Designing a minibinder against a DNA-binding response regulator from Muribaculaceae

Target sequence: MSYQSCEINSTFMKMHPIMKHIESTSEQPCRILIADDEPLVCELMQFNLEKEGFEVDVFRNVDEAYQADLPNYNLFIIDVMMNDMMGMNFAHQLKQTKSTTSIPLIFCTACDGENDIINGLNSGADDYILKPFSMKEMIARVNAVLRRHRMSTPTPPAKVLTCRDMRINIDEMTVYIGDKLIDLTNNEFYLLTLFVNNRNRLFSHNEIIDTIWPGEMPVSRRTIDINIARLRKKLGSYAEQLVDRPGFGYGYVE

Starting binder: MDERMRRRVERLLEYVEEQLEIWKEERRRNGGGSDDRRIEWLEELRAELLELYEEFDRRRRRRR

Computed backbone of the complex, before any changes:
Amino acid sequence: MSYQSCEINSTFMKMHPIMKHIESTSEQPCRILIADDEPLVCELMQFNLEKEGFEVDVFRNVDEAYQADLPNYNLFIIDVMMNDMMGMNFAHQLKQTKSTTSIPLIFCTACDGENDIINGLNSGADDYILKPFSMKEMIARVNAVLRRHRMSTPTPPAKVLTCRDMRINIDEMTVYIGDKLIDLTNNEFYLLTLFVNNRNRLFSHNEIIDTIWPGEMPVSRRTIDINIARLRKKLGSYAEQLVDRPGFGYGYVE
Amino acid sequence: MDERMRRRVERLLEYVEEQLEIWKEERRRNGGGSDDRRIEWLEELRAELLELYEEFDRRRRRRR
């Protein structure tokens, strides 16, 4: 009857999106594919992204980009207008292909028509950058898209999360407030970690279910409410930071 | 690694300065206005690249 005890805990540690994001960002360089036929843009993006520690492959021809090892990139940056709108077709195919549809995609183009921007976003793009842009703006948008995909704050992922005197050790699954160990169930720990790792963001019941129990048996909204209520009782004064906004969801607000 | 990055900044600066000449001449011929946005962008890029170049140059001089 219970999927929430021993077997789920082992699977959760290895396959949970929060744990996977933390582990992957600490161990592997992020690979970015750029498809743009404008030489200045290609050089600017590649230089600045490589300076930030990314691995960058640049393609000025969509046909060559199709032949790249597409599923192994962490981000696509595509000029929608390149090669007479071939960039838009390439982006559509990336979002319709199972192996690449979950990889974030940014359109970066000189196309400034309102309908073209709307069409790009409707194609599943995660962000849109208009040329001309500054090097700082481009980096900020890349980092924002990658952060949303990892479901983390702009702060690099860490094995220990801290808020004032509360410390959350992800590897040990322990929480301290000052010197006191707080005894949390696994579900309470996962909820706290989700909210503190994504501070100042509210999560709906469906978002919580999809994040913590992806592909599991249906978890009721009431089960989530009960676990959050129990978590609040254990957090003491930190419960004030764990907010409930009816119609919007739950979150940790600083 | 720093030397490779410095040379890339130099090439980008040369390219941006060539583009500035082209766009400023086109502005003179066409009466301006429509070219101002591209020229402003190129000048901002030039300023950003110059800051990076100065940073690399300061690092080289400190090592001496």

All structures and binding effects described here are computed, and however reasonable they look, none has been measured.

Trial 1. Problem: The starting binder has no reliable modelled placement on the target, so its residues have no known partners. What does p.Arg8Tyr/p.Tyr15Glu/p.Leu52Ser, spanning both binder helices, do? Solution: The predicted effect is negative, and the starting design remains the incumbent, the best so far. The variant is also unplaced, so no contacts explain the result.

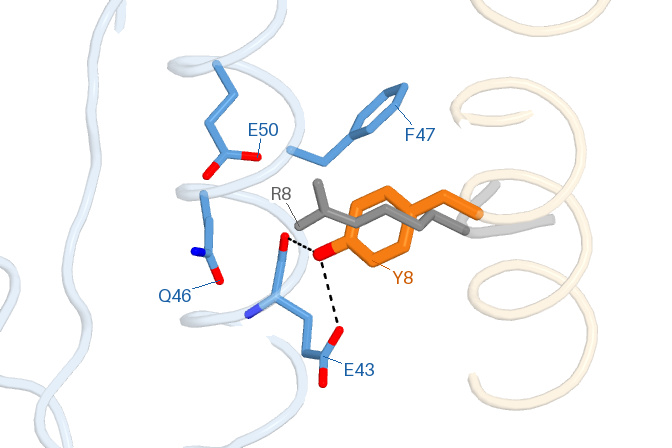
Binder mutation p.Arg8Tyr (old side chain gray, new one orange) is shown with target Glu43, Gln46, Phe47 and Glu50 (blue). The close-ups each come from a single predicted structure, whose polar contacts are dashed; a bond that most other predictions lack is treated as absent in the text.

Trial 2. Problem: How does p.Arg8Tyr/p.Arg37Phe/p.Leu42Val fare, replacing two arginines with aromatics and shortening a leucine, all without known partners? Solution: Predicted affinity decreases, and the incumbent stays. The added rings bring no dependable docking.

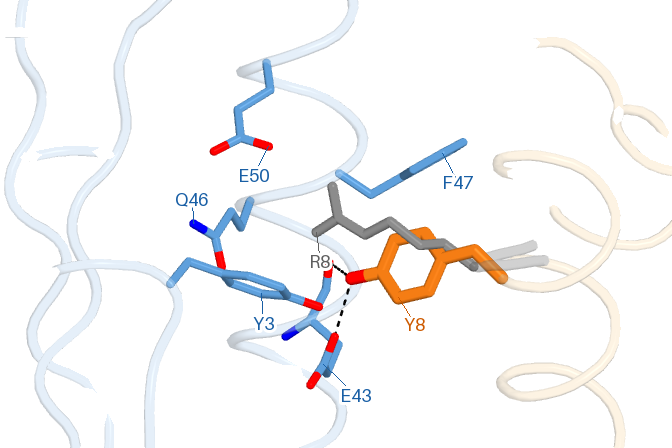
Binder mutation p.Arg8Tyr is shown with target Tyr3, Glu43, Gln46, Phe47 and Glu50.

Trial 3. Problem: What follows from p.Leu12Ile/p.Arg38Phe/p.Glu48Gln, which reshapes a helix 1 leucine and removes two helix 2 charges from the unplaced binder? Solution: The set is predicted to weaken binding and is dropped. With docking still uncertain, the cause is unknown.

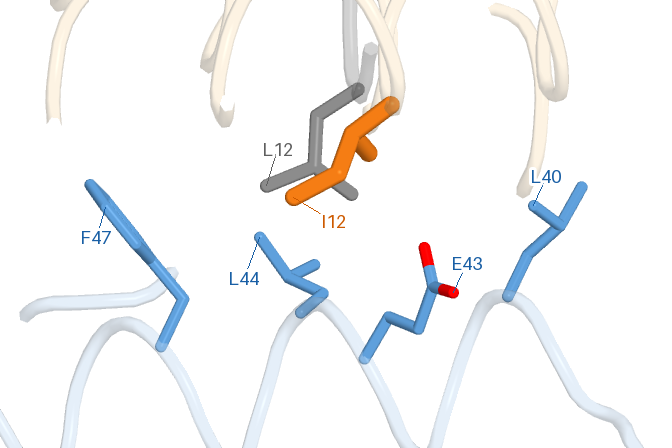
Binder mutation p.Leu12Ile is shown with target Leu40, Glu43, Leu44 and Phe47.

Trial 4. Problem: With no established contacts to go on, what would you expect of p.Tyr15Phe/p.Glu48Leu/p.Leu52Arg, which removes a hydroxyl and trades an acid for a base along helix 2? Solution: The predicted effect is negative, leaving the incumbent in place. No trustworthy complex emerges to show why.

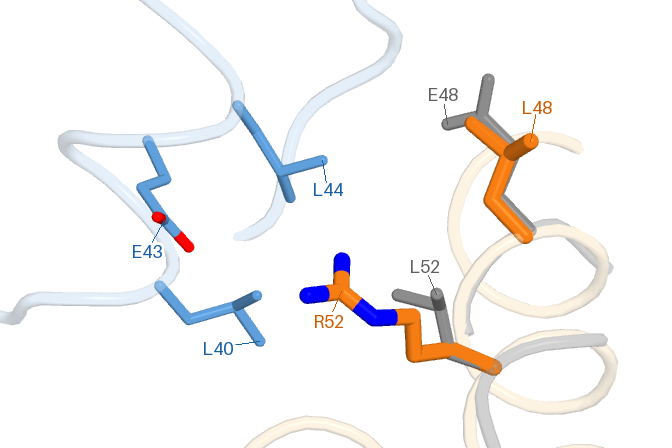
Binder mutations p.Leu52Arg and p.Glu48Leu are shown with target Leu40, Glu43 and Leu44, with the old binder overlaid on the new pose.

Trial 5. Problem: What happens when p.Met5Phe/p.Arg8Leu/p.Val9Ile makes the start of the unplaced binder's helix 1 more hydrophobic? Solution: Predicted affinity decreases, and the mutations are discarded. This extra nonpolar surface is not enough to settle the binder on a site.

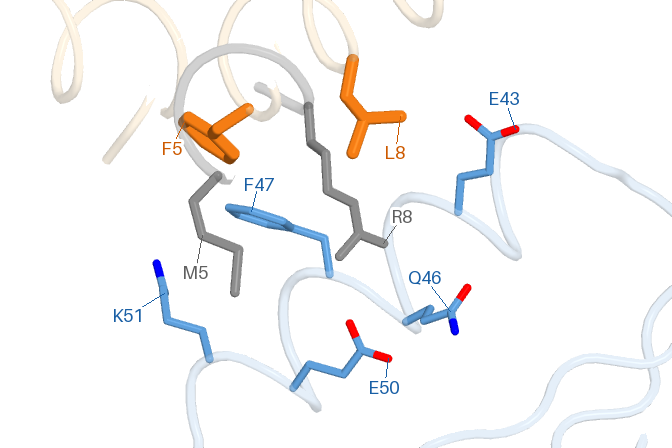
Binder mutations p.Arg8Leu and p.Met5Phe are shown with target Glu43, Gln46, Phe47, Glu50 and Lys51.

Trial 6. Problem: How does the binder respond to p.Arg37Glu/p.Glu48Gln, reversing one helix 2 charge and neutralizing another, neither with a known partner? Solution: The pair is predicted to weaken binding, so the incumbent stands. Placement remains too uncertain to suggest a reason.

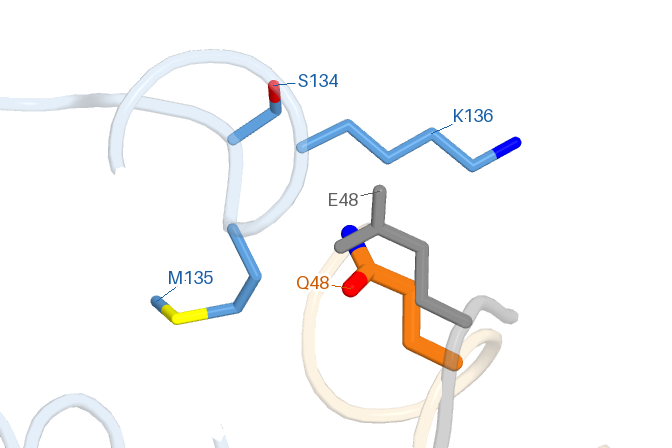
Binder mutation p.Glu48Gln is shown with target Ser134, Met135 and Lys136.

Trial 7. Problem: What comes of p.Val9Ala/p.Leu45Trp/p.Phe56Leu, which enlarges one hydrophobic residue and shrinks two, all without established contacts? Solution: The modelled interface improves, and this variant becomes the incumbent. The binder now docks convincingly. Its Trp45, in helix 2, lies against target Val41, Leu44, Phe133 and Met135 and hydrogen-bonds to the Phe133 backbone. Binder Ala9 grazes target Phe47, while binder Leu56 makes no lasting contact. Tryptophan is the likely anchor, since it offers both a broad nonpolar face and a hydrogen-bond donor, though it is not tested alone.

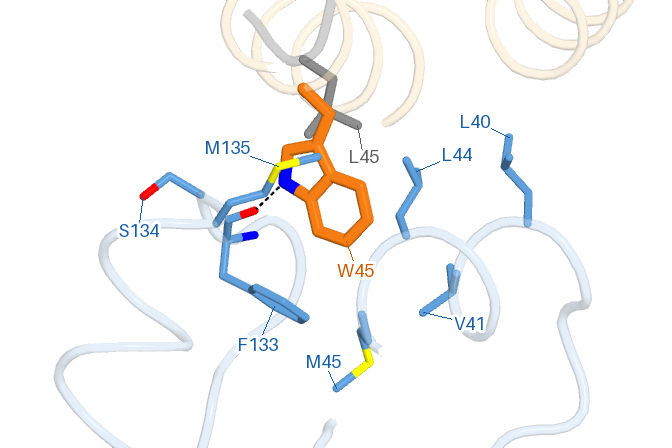
Binder mutation p.Leu45Trp is shown with target Leu40, Val41, Leu44, Met45, Phe133, Ser134 and Met135.

Trial 8. Problem: Binder Arg8 rests on target Phe47 and forms a salt bridge with target Glu50. Binder Ala9 and Arg37 brush target Phe47 and Pro132, respectively. What does p.Arg8Asn/p.Ala9Ile/p.Arg37Gly do? Solution: Predicted affinity is essentially unchanged, and the incumbent stays. Binder Asn8 and Ile9 both pack against target Phe47, but the salt bridge goes and binder Gly37 has no steady partner. Binder Arg11 and Tyr15 gain contacts with target Glu43, while binder Leu42 leaves target Leu40. Gains and losses plausibly cancel.

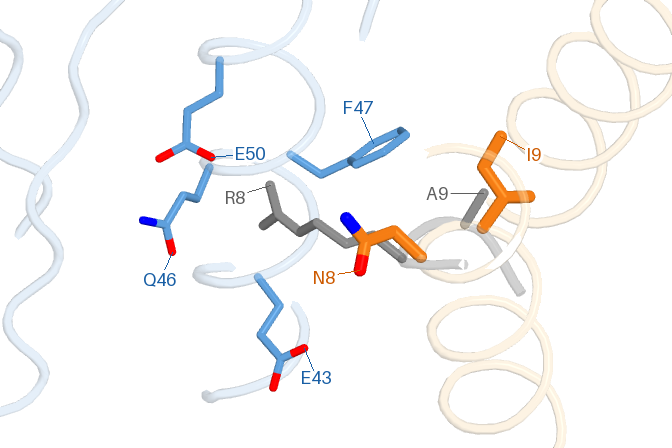
Binder mutations p.Arg8Asn and p.Ala9Ile are shown with target Glu43, Gln46, Phe47 and Glu50.

Trial 9. Problem: Binder Met5 lies against target Phe47 and Lys51, while binder Glu44 and Tyr53 have no steady partners. How does p.Met5Phe/p.Glu44Lys/p.Tyr53Leu fare? Solution: The predicted effect is positive, and all three mutations carry forward. Binder Phe5 keeps the same partners, and its ring may suit the target's aromatic Phe47 better. Binder Lys44 skims target Ser134, and binder Leu53 stays off the target. Binder Glu48 gains packing on target Ser134 and binder Glu51 a salt bridge to target Lys136, although binder Val16, Leu42 and Leu49 lose hydrophobic contacts. No single mutation can take the credit.

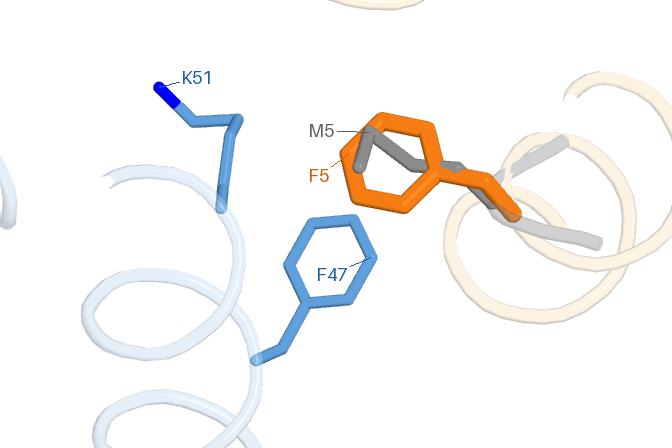
Binder mutation p.Met5Phe is shown with target Phe47 and Lys51.

Trial 10. Problem: Binder Leu12 contacts target Glu43, Leu44 and Phe47, binder Tyr15 covers target Leu40, and binder Arg37 grazes target Lys131 and Pro132. What is the effect of p.Leu12Ile/p.Tyr15Ile/p.Arg37Met? Solution: The modelled interface holds about level, and the incumbent is retained. Both isoleucines keep their predecessors' partners, binder Met37 brushes target Cys111, and binder Arg8 gains a salt bridge to target Glu43. A medium aliphatic side chain seems adequate at both helix 1 positions.

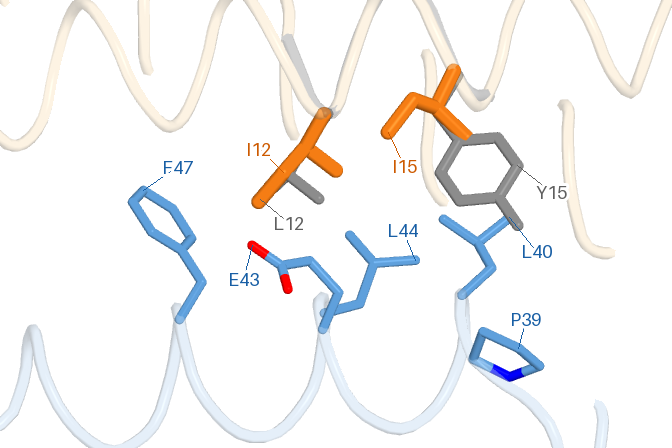
Binder mutations p.Leu12Ile and p.Tyr15Ile are shown with target Pro39, Leu40, Glu43, Leu44 and Phe47.

Trial 11. Problem: Binder Phe5 contacts target Phe47 and Lys51, and binder Glu51 pairs with target Lys136. Binder Trp41 touches target Val41, Lys131, Pro132 and Phe133, hydrogen-bonding to the Phe133 backbone. What does p.Phe5Glu/p.Trp41Leu/p.Glu51Lys do? Solution: Predicted affinity decreases sharply, and the variant is rejected. Reliable docking is lost. Putting a charge against the target's Phe47 ring and a lysine opposite its Lys136 could each be costly, but their effects cannot be separated from that of the smaller binder residue 41.

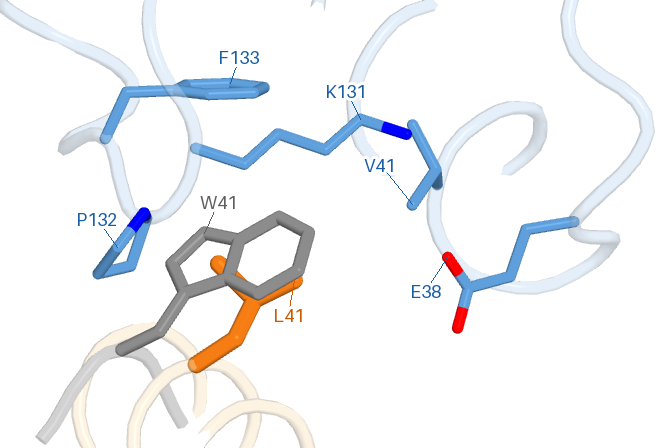
Binder mutation p.Trp41Leu is shown with target Glu38, Val41, Lys131, Pro132 and Phe133.

Trial 12. Problem: Binder Phe5 sits on target Phe47 and Lys51, and binder Arg38 pairs with target Glu38. Binder Glu48 packs against target Ser134 and Met135, hydrogen-bonding to Ser134 and the Met135 backbone. How does p.Phe5Tyr/p.Arg38Gln/p.Glu48Gln compare? Solution: The modelled interface deteriorates severely, so the incumbent stays. The binder no longer has a credible placement. Glutamine cannot form the salt bridge and accepts hydrogen bonds less strongly than glutamate, which may explain the loss, though the added tyrosine hydroxyl could also contribute.

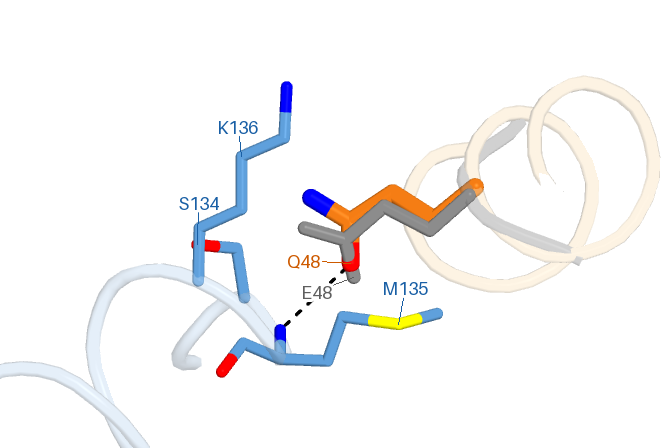
Binder mutation p.Glu48Gln is shown with target Ser134, Met135 and Lys136.

Trial 13. Problem: Binder Arg37 only skims target Lys131 and Pro132, as binder Lys44 does target Ser134. What follows from p.Arg37Gln/p.Lys44Met? Solution: The pair is predicted to strengthen binding and joins the incumbent. Binder Met44 packs against target Ser134, while binder Gln37 has no stable contact. Methionine may fit this loop more closely, and shedding two positive charges near target Lys131 and Lys136 may ease repulsion.

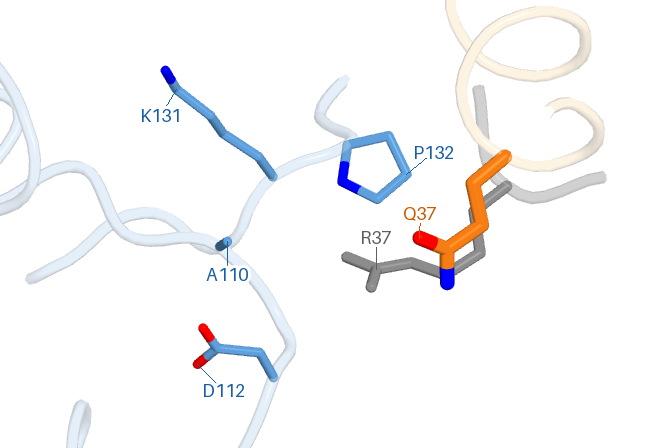
Binder mutation p.Arg37Gln is shown with target Ala110, Asp112, Lys131 and Pro132.

Trial 14. Problem: Binder Leu12 nestles among target Glu43, Leu44 and Phe47, and binder Leu42 lightly touches target Leu40. What does p.Leu12Phe/p.Leu42Ala do? Solution: The predicted effect is strongly negative, and neither mutation is kept. Docking becomes unreliable. A ring may be too bulky where leucine and isoleucine both fit, or alanine may undermine packing between the binder's helices.

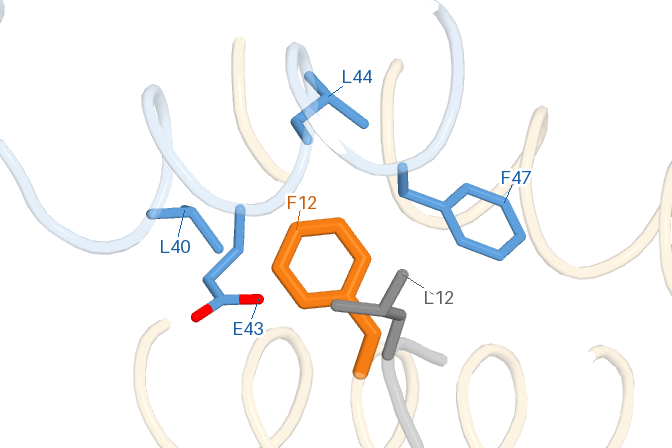
Binder mutation p.Leu12Phe is shown with target Leu40, Glu43, Leu44 and Phe47.

Trial 15. Problem: Binder Met1, at the chain's start, has no steady partner. Binder Trp41 contacts target Val41, Lys131, Pro132 and Phe133 and hydrogen-bonds to the Phe133 backbone. How does p.Met1Ser/p.Trp41Ala fare? Solution: Predicted affinity increases, giving a new incumbent. Binder Ser1 remains free, and binder Ala41 touches only target Pro132. Binder Phe5 gains target Glu50, while binder Trp45 loses target Val41 and binder Leu49 loses target Leu44. These contacts do not explain the gain. Trp41 is evidently dispensable here, which suggests that its removal was not the main cause of the loss in trial 11.

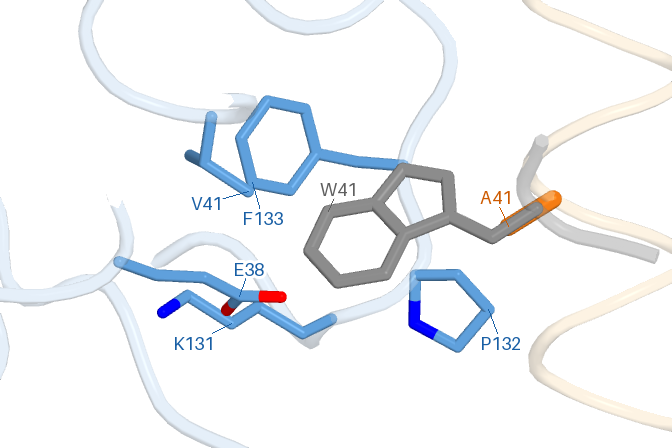
Binder mutation p.Trp41Ala is shown with target Glu38, Val41, Lys131, Pro132 and Phe133.

Trial 16. Problem: Binder Gln19 grazes target Leu40, and binder Leu52 packs against target Phe47 and Lys51. What comes of p.Gln19Glu/p.Leu52Ser? Solution: The modelled interface improves, and both mutations are kept. Binder Glu19 still grazes target Leu40. Binder Ser52 stays against target Phe47 and hydrogen-bonds to target Lys51. Binder Gln37 now packs on target Pro132, and binder Trp45 and Leu49 regain target Val41 and Leu44. A small polar residue may suit the lysine and let helix 2 settle closer. The same serine appeared in trial 1's unplaced variant, so any benefit probably depends on context.

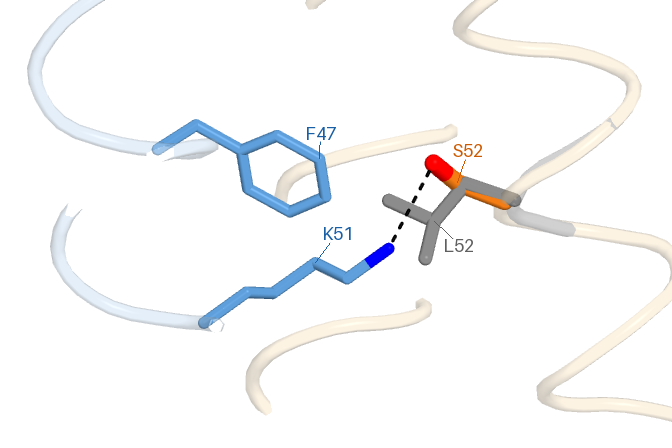
Binder mutation p.Leu52Ser is shown with target Phe47 and Lys51, with the old binder overlaid on the new pose.

The incumbent after trial 16 is the best design overall, with a confidently modelled interface and far higher predicted affinity than the start. It carries p.Met1Ser/p.Met5Phe/p.Val9Ala/p.Gln19Glu/p.Arg37Gln/p.Trp41Ala/p.Glu44Met/p.Leu45Trp/p.Leu52Ser/p.Tyr53Leu/p.Phe56Leu.

Final binder: SDERFRRRAERLLEYVEEELEIWKEERRRNGGGSDDQRIEALEMWRAELLESLEELDRRRRRRR

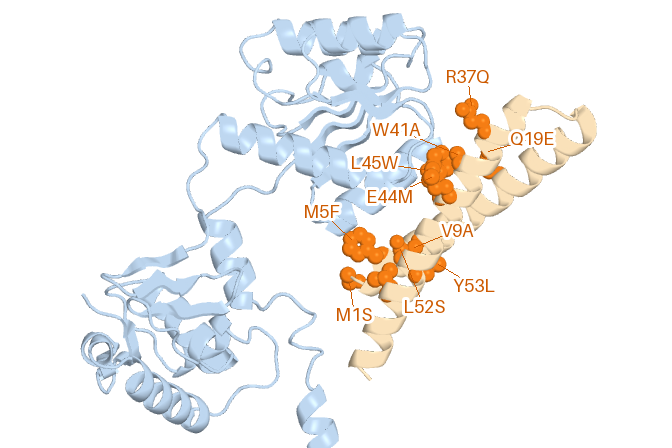
The final complex shows the target in pale blue and the binder in pale orange, with side chains that differ from the start as orange spheres.

The predictions favor a binder that covers the target's hydrophobic patch with two helices. Tryptophan at binder position 45 appears central, packing on target Leu40, Val41, Leu44 and Met135 and hydrogen-bonding to the Phe133 backbone. Binder Phe5, Ala9, Leu12 and Leu49 surround target Phe47, while binder Tyr15 and Val16 cover target Leu40. Along the target's loop, the favored binder residues are a small Ala41 by Pro132 and an uncharged Met44 by Phe133 and Ser134.

Around that core, the predictions favor complementary polar groups. Binder Arg38 pairs with target Glu38, and binder Arg8, which seems more replaceable, with target Glu50. Binder Glu48 accepts hydrogen bonds from the backbone of target Met135 and Lys136, binder Glu51 pairs with target Lys136, and binder Ser52 and Glu55 engage target Lys51.

The changes to avoid are known only from combined mutations, so each is a suspect rather than a proven cause. On the binder, the predictions disfavor glutamate or tyrosine at position 5, phenylalanine at 12 together with alanine at 42, neutralizing Arg38 and Glu48, and a positive charge at 51 facing target Lys136.